Q: The target is a SnoaL-like protein from Bacillales: MNNNQELLIWMNKMAVIETVSKFAYYADSREWESLQQLFTEEVTVDYTSLAGGEPITIPASMLMDNWKQSLTPLKATQHLISNHIVDFENEDRAVCRAYFQAQHDFPNSFGGSQWTLGGKYLFRFVKEHDQWKITELVMTAVWASGNQNIMNLASQHN

The starting nanobody, numbered sequentially along its chain: QVQLVESGGGLVQAGGSLRLSCAASGSLVGILAKGWYRQAPGKERELVAAIAYNGSTNYADSVKGRFTISRDNAKNTVYLQMNSLKPEDTAVYYCNFEKVTISPESMEVYDYWGKGTPVTVSS

The predicted pose of the binder on its target:
């Protein structure tokens, strides 16, 4: 492998990692159009570790509408993603594994205002028009802390 | 919460036609599929026709060629055109919407049902 090939590999790794960072930042900033652009037109969502069932493939626009509805009532969210491991399956496909902690804040009169979920993400990417786009998101819940009921309370405020 | 209201049922002679409508209201984010089920007295509820978010349709064998499902996404309405009706089509017809709710922390799939509209096909 020559020097130019090695540089391209590192540039692609950094592009994948930055896409994962943008994923968290745009969601927490409620930048739904920018967030949608990180995904392929259809995306597979696999939260089966928490919810059971099967992965589901839907339009990215439908995922954005869902996240907009679920996150907007919360006072704040902060997704911290770390420990990235990027593997290229070929020139056009990549996988990024990472840890996350997702913090949620919803002041209320019934209990604590904060809920934290800790776990792992696996992102699958395809390269479209020289951009790495997320085509699959797998979430594995590992631990949780705080008042999970704030998620139910927030959904009732819609 | 999704509320579904069916209309268009009634009494019709064999060979006739009916058009069922189902109007949806409430939180309509994440609708994966819309459909019609029916339940005859003493029998289990069965799928009649479904239309997925991408337009793909699925019909029970007993109604293929006679029934047509369609939708109007702007009005949040799904329709069932029932032609060449037979006494065996007599049942209460129920509207169903399958909805997914997704957050970064959860994913749930729910089925919502209308109260049903009776259809009677006389011989």
């Amino acid at each position: 492998m020559n020097n130019n090939q090695e540089l391209l590999i590192w540039m692609n790794k950094m592009a994948v990692i930055e896409t994962v960072s943008k994923f968290a930042y745009y969601a927490d900033s409620r930048e739904w159009e920018s967030l949608q652009q990180l995904f392929t037109e259809e995306v597979t969502v696999d939260y089966t570790s928490l919810a059971g069932g099967e992965p589901i493939t839907i339009p990215a626009s439908m995922l954005m509408d869902n996240w907009k509805q679920s996150l907007t009532p919360l006072k704040a969210t902060q997704h911290l993603i770390s420990n990235h491991i990027v593997d290229f399956e070929n020139e056009d496909r990549a996988v990024c594994r990472a840890y996350f902690q997702a913090q949620h804040d919803f002041p209320n009169s019934f209990g604590g205002s904060q809920w934290t979920l800790g776990g792992k993400y696996l992102f699958r990417f395809v390269k479209e028009h020289d951009q790495w786009k997320i085509t699959e998101l797998v979430m594995t819940a590992v631990w949780a802390s705080g008042n999970q009921n704030i998620m139910n309370l927030a959904s009732q405020h819609n | 919460q999704v509320q579904l209201v069916e209309s268009g049922g009634g009494l019709v002679q064999a060979g006739g036609s009916l058009r069922l409508s189902c109007a949806a209201s409430g939180s309509l984010v994440g609708i994966l599929a819309k459909g019609w089920y029916r339940q005859a007295p003493g029998k289990e509820r069965e799928l009649v026709a479904a239309i997925a978010y991408n337009g793909s349709t699925n019909y029970a064998d007993s109604v293929k060629g006679r029934f047509t499902i369609s939708r109007d996404n702007a009005k949040n309405t799904v329709y069932l055109q029932m032609n060449s009706l037979k006494p065996e089509d007599t049942a209460v017809y129920y509207c169903n919407f399958e909805k997914v709710t997704i957050s970064p922390e959860s994913m749930e799939v729910y089925d919502y049902w209308g109260k049903g509209t009776p259809v009677t096909v006389s011989s």

Structures and binding changes here are computed predictions, not laboratory measurements.

Would you keep the S27R/M107L design or drop it?

A: Drop it; predicted binding suffers. In CDR1, S27 hydrogen-bonds to target Q69, whereas arginine finds no steady partner. In CDR3, leucine keeps methionine's contacts with target V45 and Y47 but misses I56, perhaps for lack of reach. Either loss could matter.

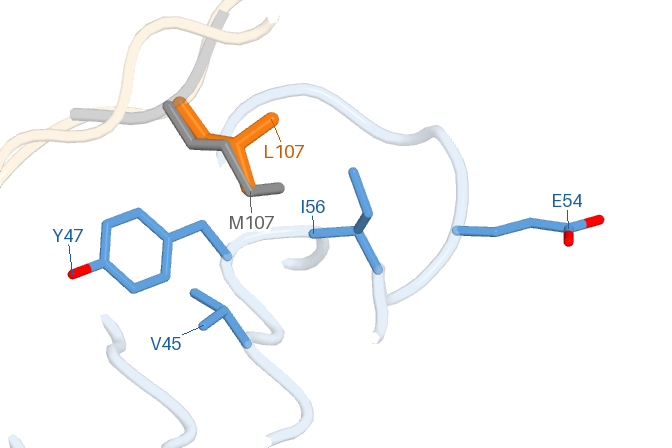
M107L beside target V45, Y47 and I56, with the old side chain gray, the new one orange and target residues blue. Dashes in these pictures mark polar contacts in a single prediction; some don't hold up in repeat predictions, and the text doesn't count them.

Q: Does I102T/E105R/M107V in CDR3 hurt or help?

A: It hurts predicted binding badly, leaving no reliable pose. In the parent sequence, I102 rests against target L63 and N66, and E105 hydrogen-bonds to target H79 and H104. Shrinking hydrophobic side chains while reversing that charge plausibly undermines the loop's hold.

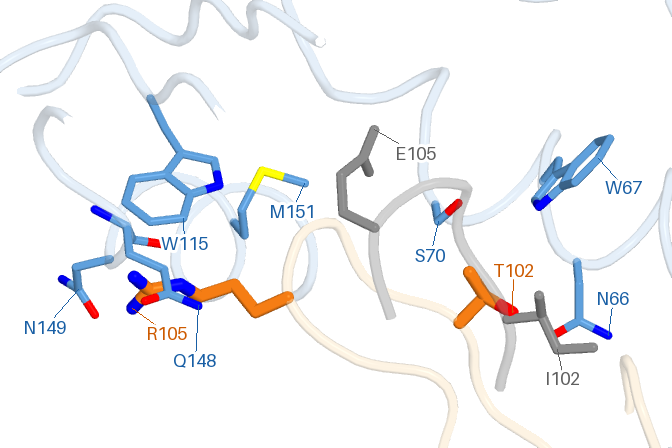
E105R and I102T, laid onto the parent's pose, near target N66, W67 and W115.

Q: What verdict would you give S106R?

A: Neutral; predicted binding is flat. Both side chains only graze target Y47 and L50, with arginine also brushing N152. Elsewhere, gains and losses seem to cancel: binder E105, for example, meets target M151 but loses H79 and L117. The parent sequence stays.

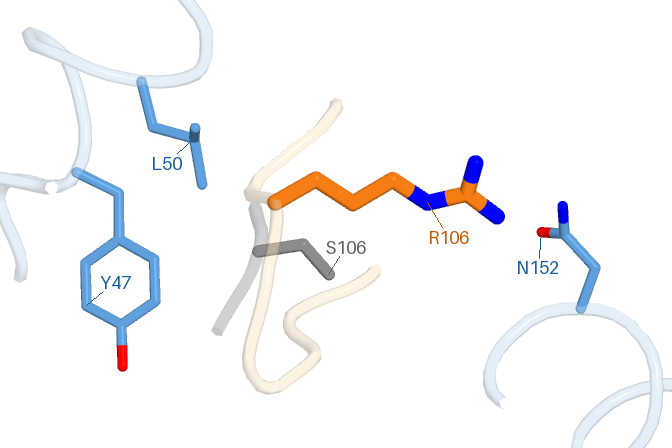
S106R near target Y47, L50 and N152.

Q: Keep or drop Y53W/I102Y?

A: Drop it; modelled binding falls sharply. In CDR2, tryptophan trades a hydrogen bond to target E42 for contact with E42 and I58. Y102 adds target V45, Y47 and I58, while binder V29 and V100 lose target Q69 and I56 respectively. The larger ring at 102 may displace its neighbours, though the mutations aren't separated here.

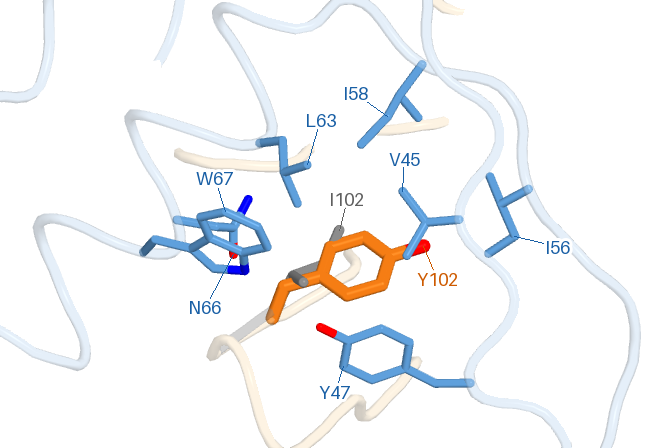
I102Y among target V45, Y47, I58, L63 and N66.

Q: Does Y53W/P104G hurt or help?

A: It helps predicted binding, and becomes the parent sequence. W53 spreads its broad ring over target E42, I58, P59 and M62, retaining the hydrogen bond to T57's backbone. G104 keeps its backbone bond to target Y47 but gives up proline's contacts with W67, L71 and H79. Better packing or a more flexible loop could explain the gain. Since W53 is tolerated here, I102Y looks the likelier culprit in the previous design.

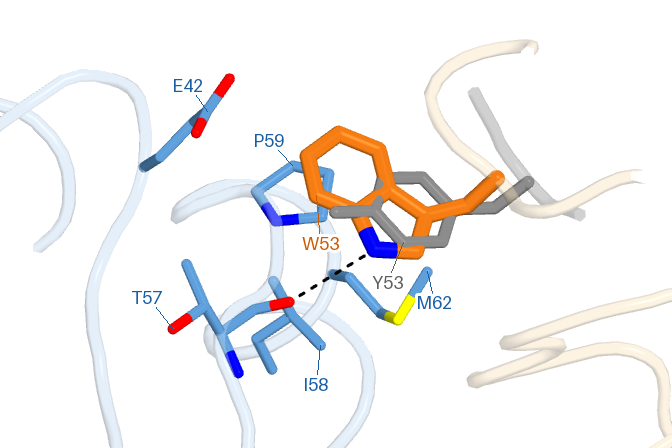
Y53W beside target E42, T57, I58, P59 and M62.

Q: Your verdict on V100H/E105V/M107Y?

A: Very unfavourable; predicted binding plunges and the pose is uncertain. The parent's V100 and M107 both lean on target I56, where rings may fit poorly. Valine also cannot reproduce E105's hydrogen bond to target H79.

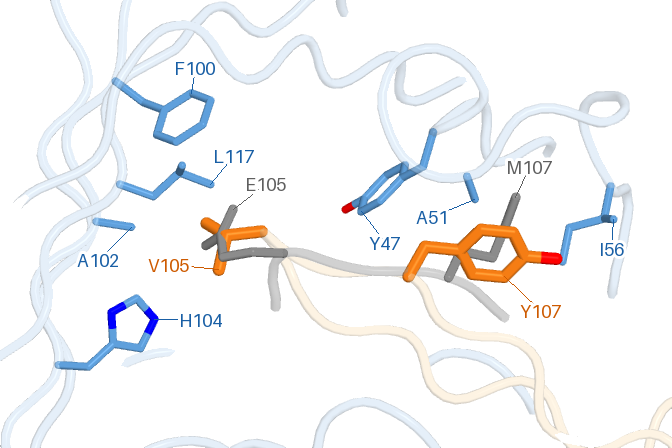
E105V and M107Y near target Y47, I56, H104 and L117.

Q: Would you keep S27D/V29M/G104S?

A: No; binding is expected to suffer. D27, like the parent's serine, only skims target Q69, while M29 adds contact with it. S104 hydrogen-bonds to target H104, replacing glycine's backbone bond to Y47, and binder E105 loses contact with target H104 and L117. The serine may be intruding on its neighbour's site.

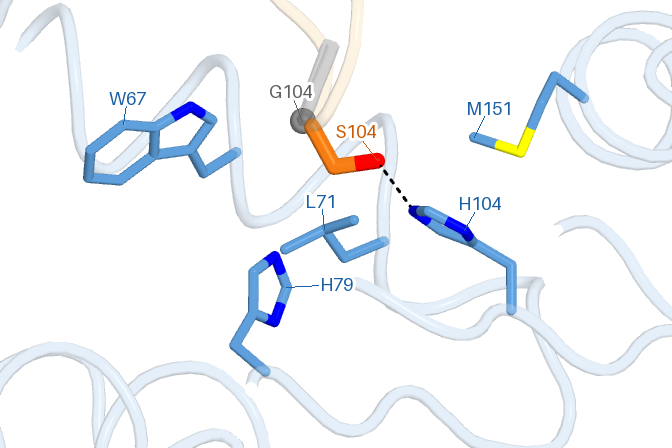
G104S near target W67, H79 and H104.

Q: Does T101R help or hurt?

A: Neither, by prediction, so it isn't carried forward. Threonine sits at the fringe of target N66, and arginine extends toward S155 without engaging it firmly. Binder S27 regains its bond to target Q69, but E105 swaps target H104 and L117 for M151.

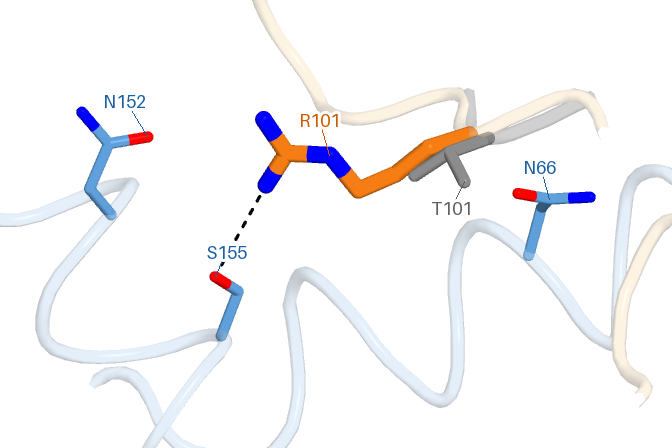
T101R near target N66, N152 and S155.

Q: How would you judge V29I/W53Y?

A: Strongly unfavourable in the prediction, with no dependable pose. Isoleucine might crowd target D65 and N66, where valine sits, and tyrosine offers less surface than W53. But the starting design accommodates Y53, so the contacts don't explain a drop this large.

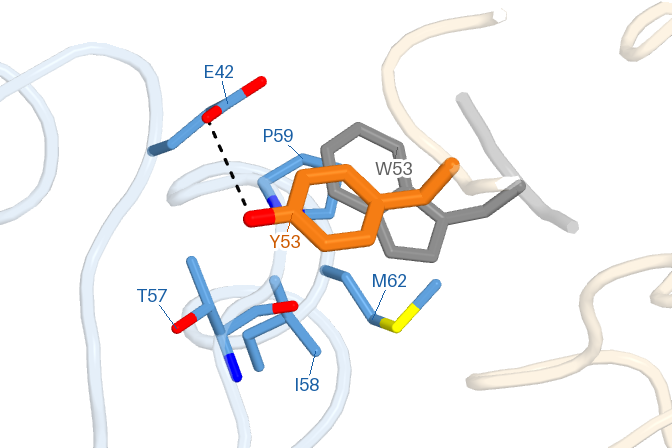
W53Y beside target E42, I58, P59 and M62.

Q: Keep or drop I102Q/S103L?

A: Drop it; computed binding suffers greatly. I102 nestles against target L63, N66 and W67, whereas glutamine touches only S70. L103 merely brushes target N152, and the backbone bonds from these positions to target N66 and W67 disappear. A polar side chain at 102 probably suits this largely hydrophobic patch poorly.

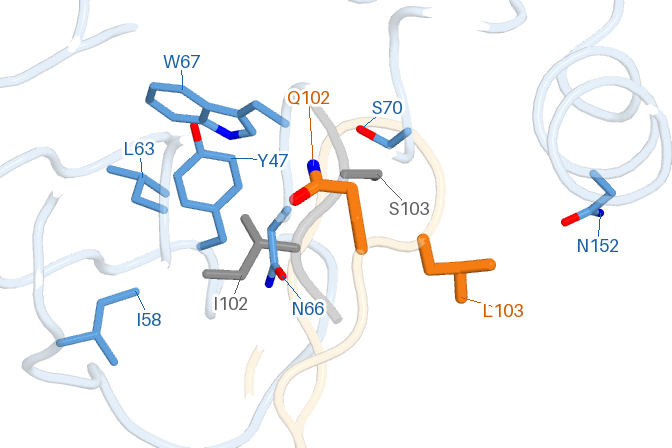
I102Q and S103L near target L63, N66, W67, S70 and N152.

Q: Does I31F/W53E/E105L hurt or help?

A: It hurts predicted binding severely, and no convincing pose emerges. Binder I31 has only a glancing contact with target M62. W53E replaces a well-seated ring with a negative charge near target E42, and E105L removes the group that bonds to target H79. Either is a plausible cause.

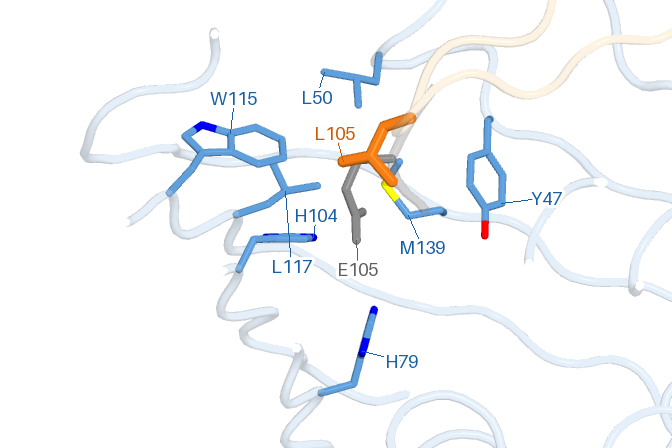
E105L near target H79, H104 and L117.

Q: What is the verdict on T101R/S103F/V109F?

A: Favourable; predicted binding goes up, making this the parent sequence. R101 now hydrogen-bonds to target S155. F103 keeps serine's backbone bond to target W67 and lays its ring against M151 and N152. F109 reaches target I56, where valine had no steady contact. T101R alone is neutral, so the gain probably needs one or both phenylalanines.

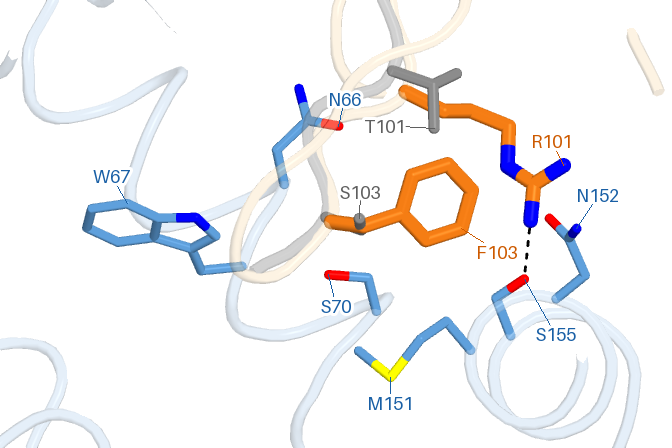
S103F and T101R near target W67, M151, N152 and S155.

Q: Would you keep or drop G30L/F103D/G104E?

A: Drop it; predicted binding falls steeply, without a trustworthy pose. Leucine adds bulk where binder G30 passes target M62 and N66. Aspartate replaces the ring against target M151, and glutamate fills a position that had no side chain. Three consecutive acids, counting binder E105, may be costly to bury.

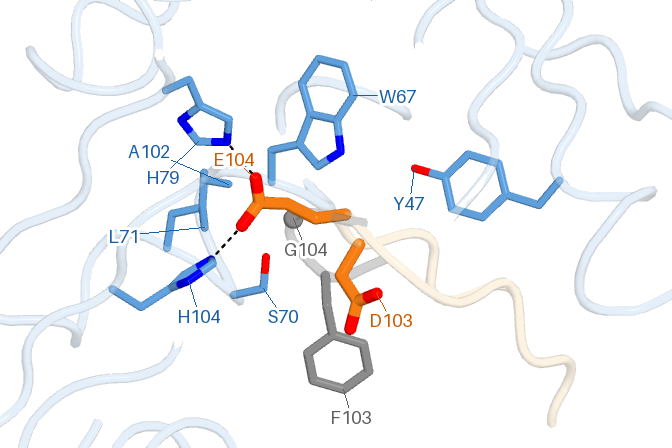
G104E and F103D near target Y47, W67, H79 and H104.

Q: Does F103S alone hurt or help?

A: It hurts modelled binding. Serine loses the contacts with target M151 and N152 and the backbone bond to W67. Binder S106 and M107 also slip from target L50 and V45 respectively. This isolates F103's contribution, and suggests its ring helps seat the surrounding loop.

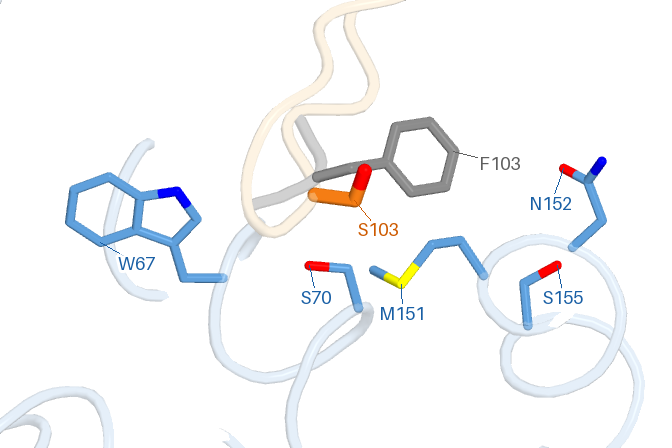
F103S near target W67, M151 and N152.

Q: Your verdict on I102V/S106G/F109L?

A: Unfavourable; predicted binding goes far down. V102 keeps its backbone bonds but trades target Y47 for W67. G106 loses target L50, and L109 loses target I56. Every side chain shrinks, so the cost may be cumulative.

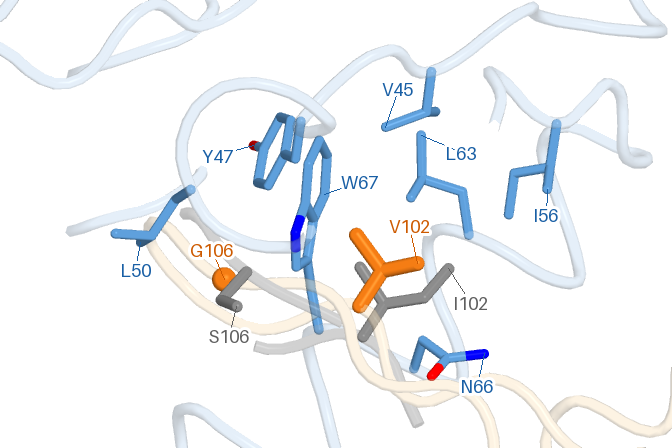
I102V and S106G near target Y47, L50, L63 and W67.

Q: Keep or drop S106N?

A: Keep it; predicted binding improves. Asparagine touches target L50 just as serine does, so its own contacts don't explain the gain. The effect may be indirect: binder R101 gains a bond to target M151's backbone, and E105 meets target Y121 while losing its bond to H104.

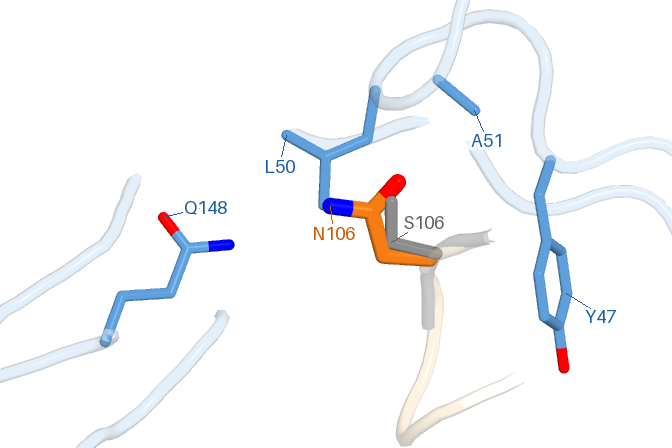
S106N near target Y47, L50, A51 and Q148.

Q: Which design comes out best overall?

A: That last one, carrying Y53W/T101R/S103F/P104G/S106N/V109F. It has a confidently modelled interface and is predicted to bind far better than the start.

Its sequence: QVQLVESGGGLVQAGGSLRLSCAASGSLVGILAKGWYRQAPGKERELVAAIAWNGSTNYADSVKGRFTISRDNAKNTVYLQMNSLKPEDTAVYYCNFEKVRIFGENMEFYDYWGKGTPVTVSS

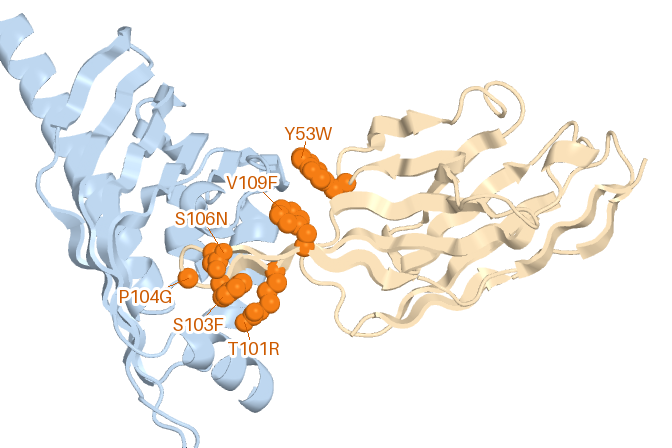
The final complex, with the target pale blue, the binder pale orange and side chains that differ from the start as orange spheres.

Q: What does this target want from a binder?

A: The predictions favour an interface carried mainly by CDR3. They favour isoleucine at 102 against target Y47, L63 and W67, phenylalanine at 103 against target M151, and glutamate at 105 bonding to target H79 and Y121. Binder M107 and F109 supply hydrophobic cover for target I56, N106 rests on target L50, and R101 bonds around target N152 and S155. Outside CDR3, they favour tryptophan at 53 over target I58, P59 and M62, paired with glycine at 104.

They disfavour shrinking 103 to serine, changing the size or polarity of 102, replacing E105, and putting acids at 53, 103 or 104. Only the first is isolated by a single mutation; the other cautions are inferred from combined changes.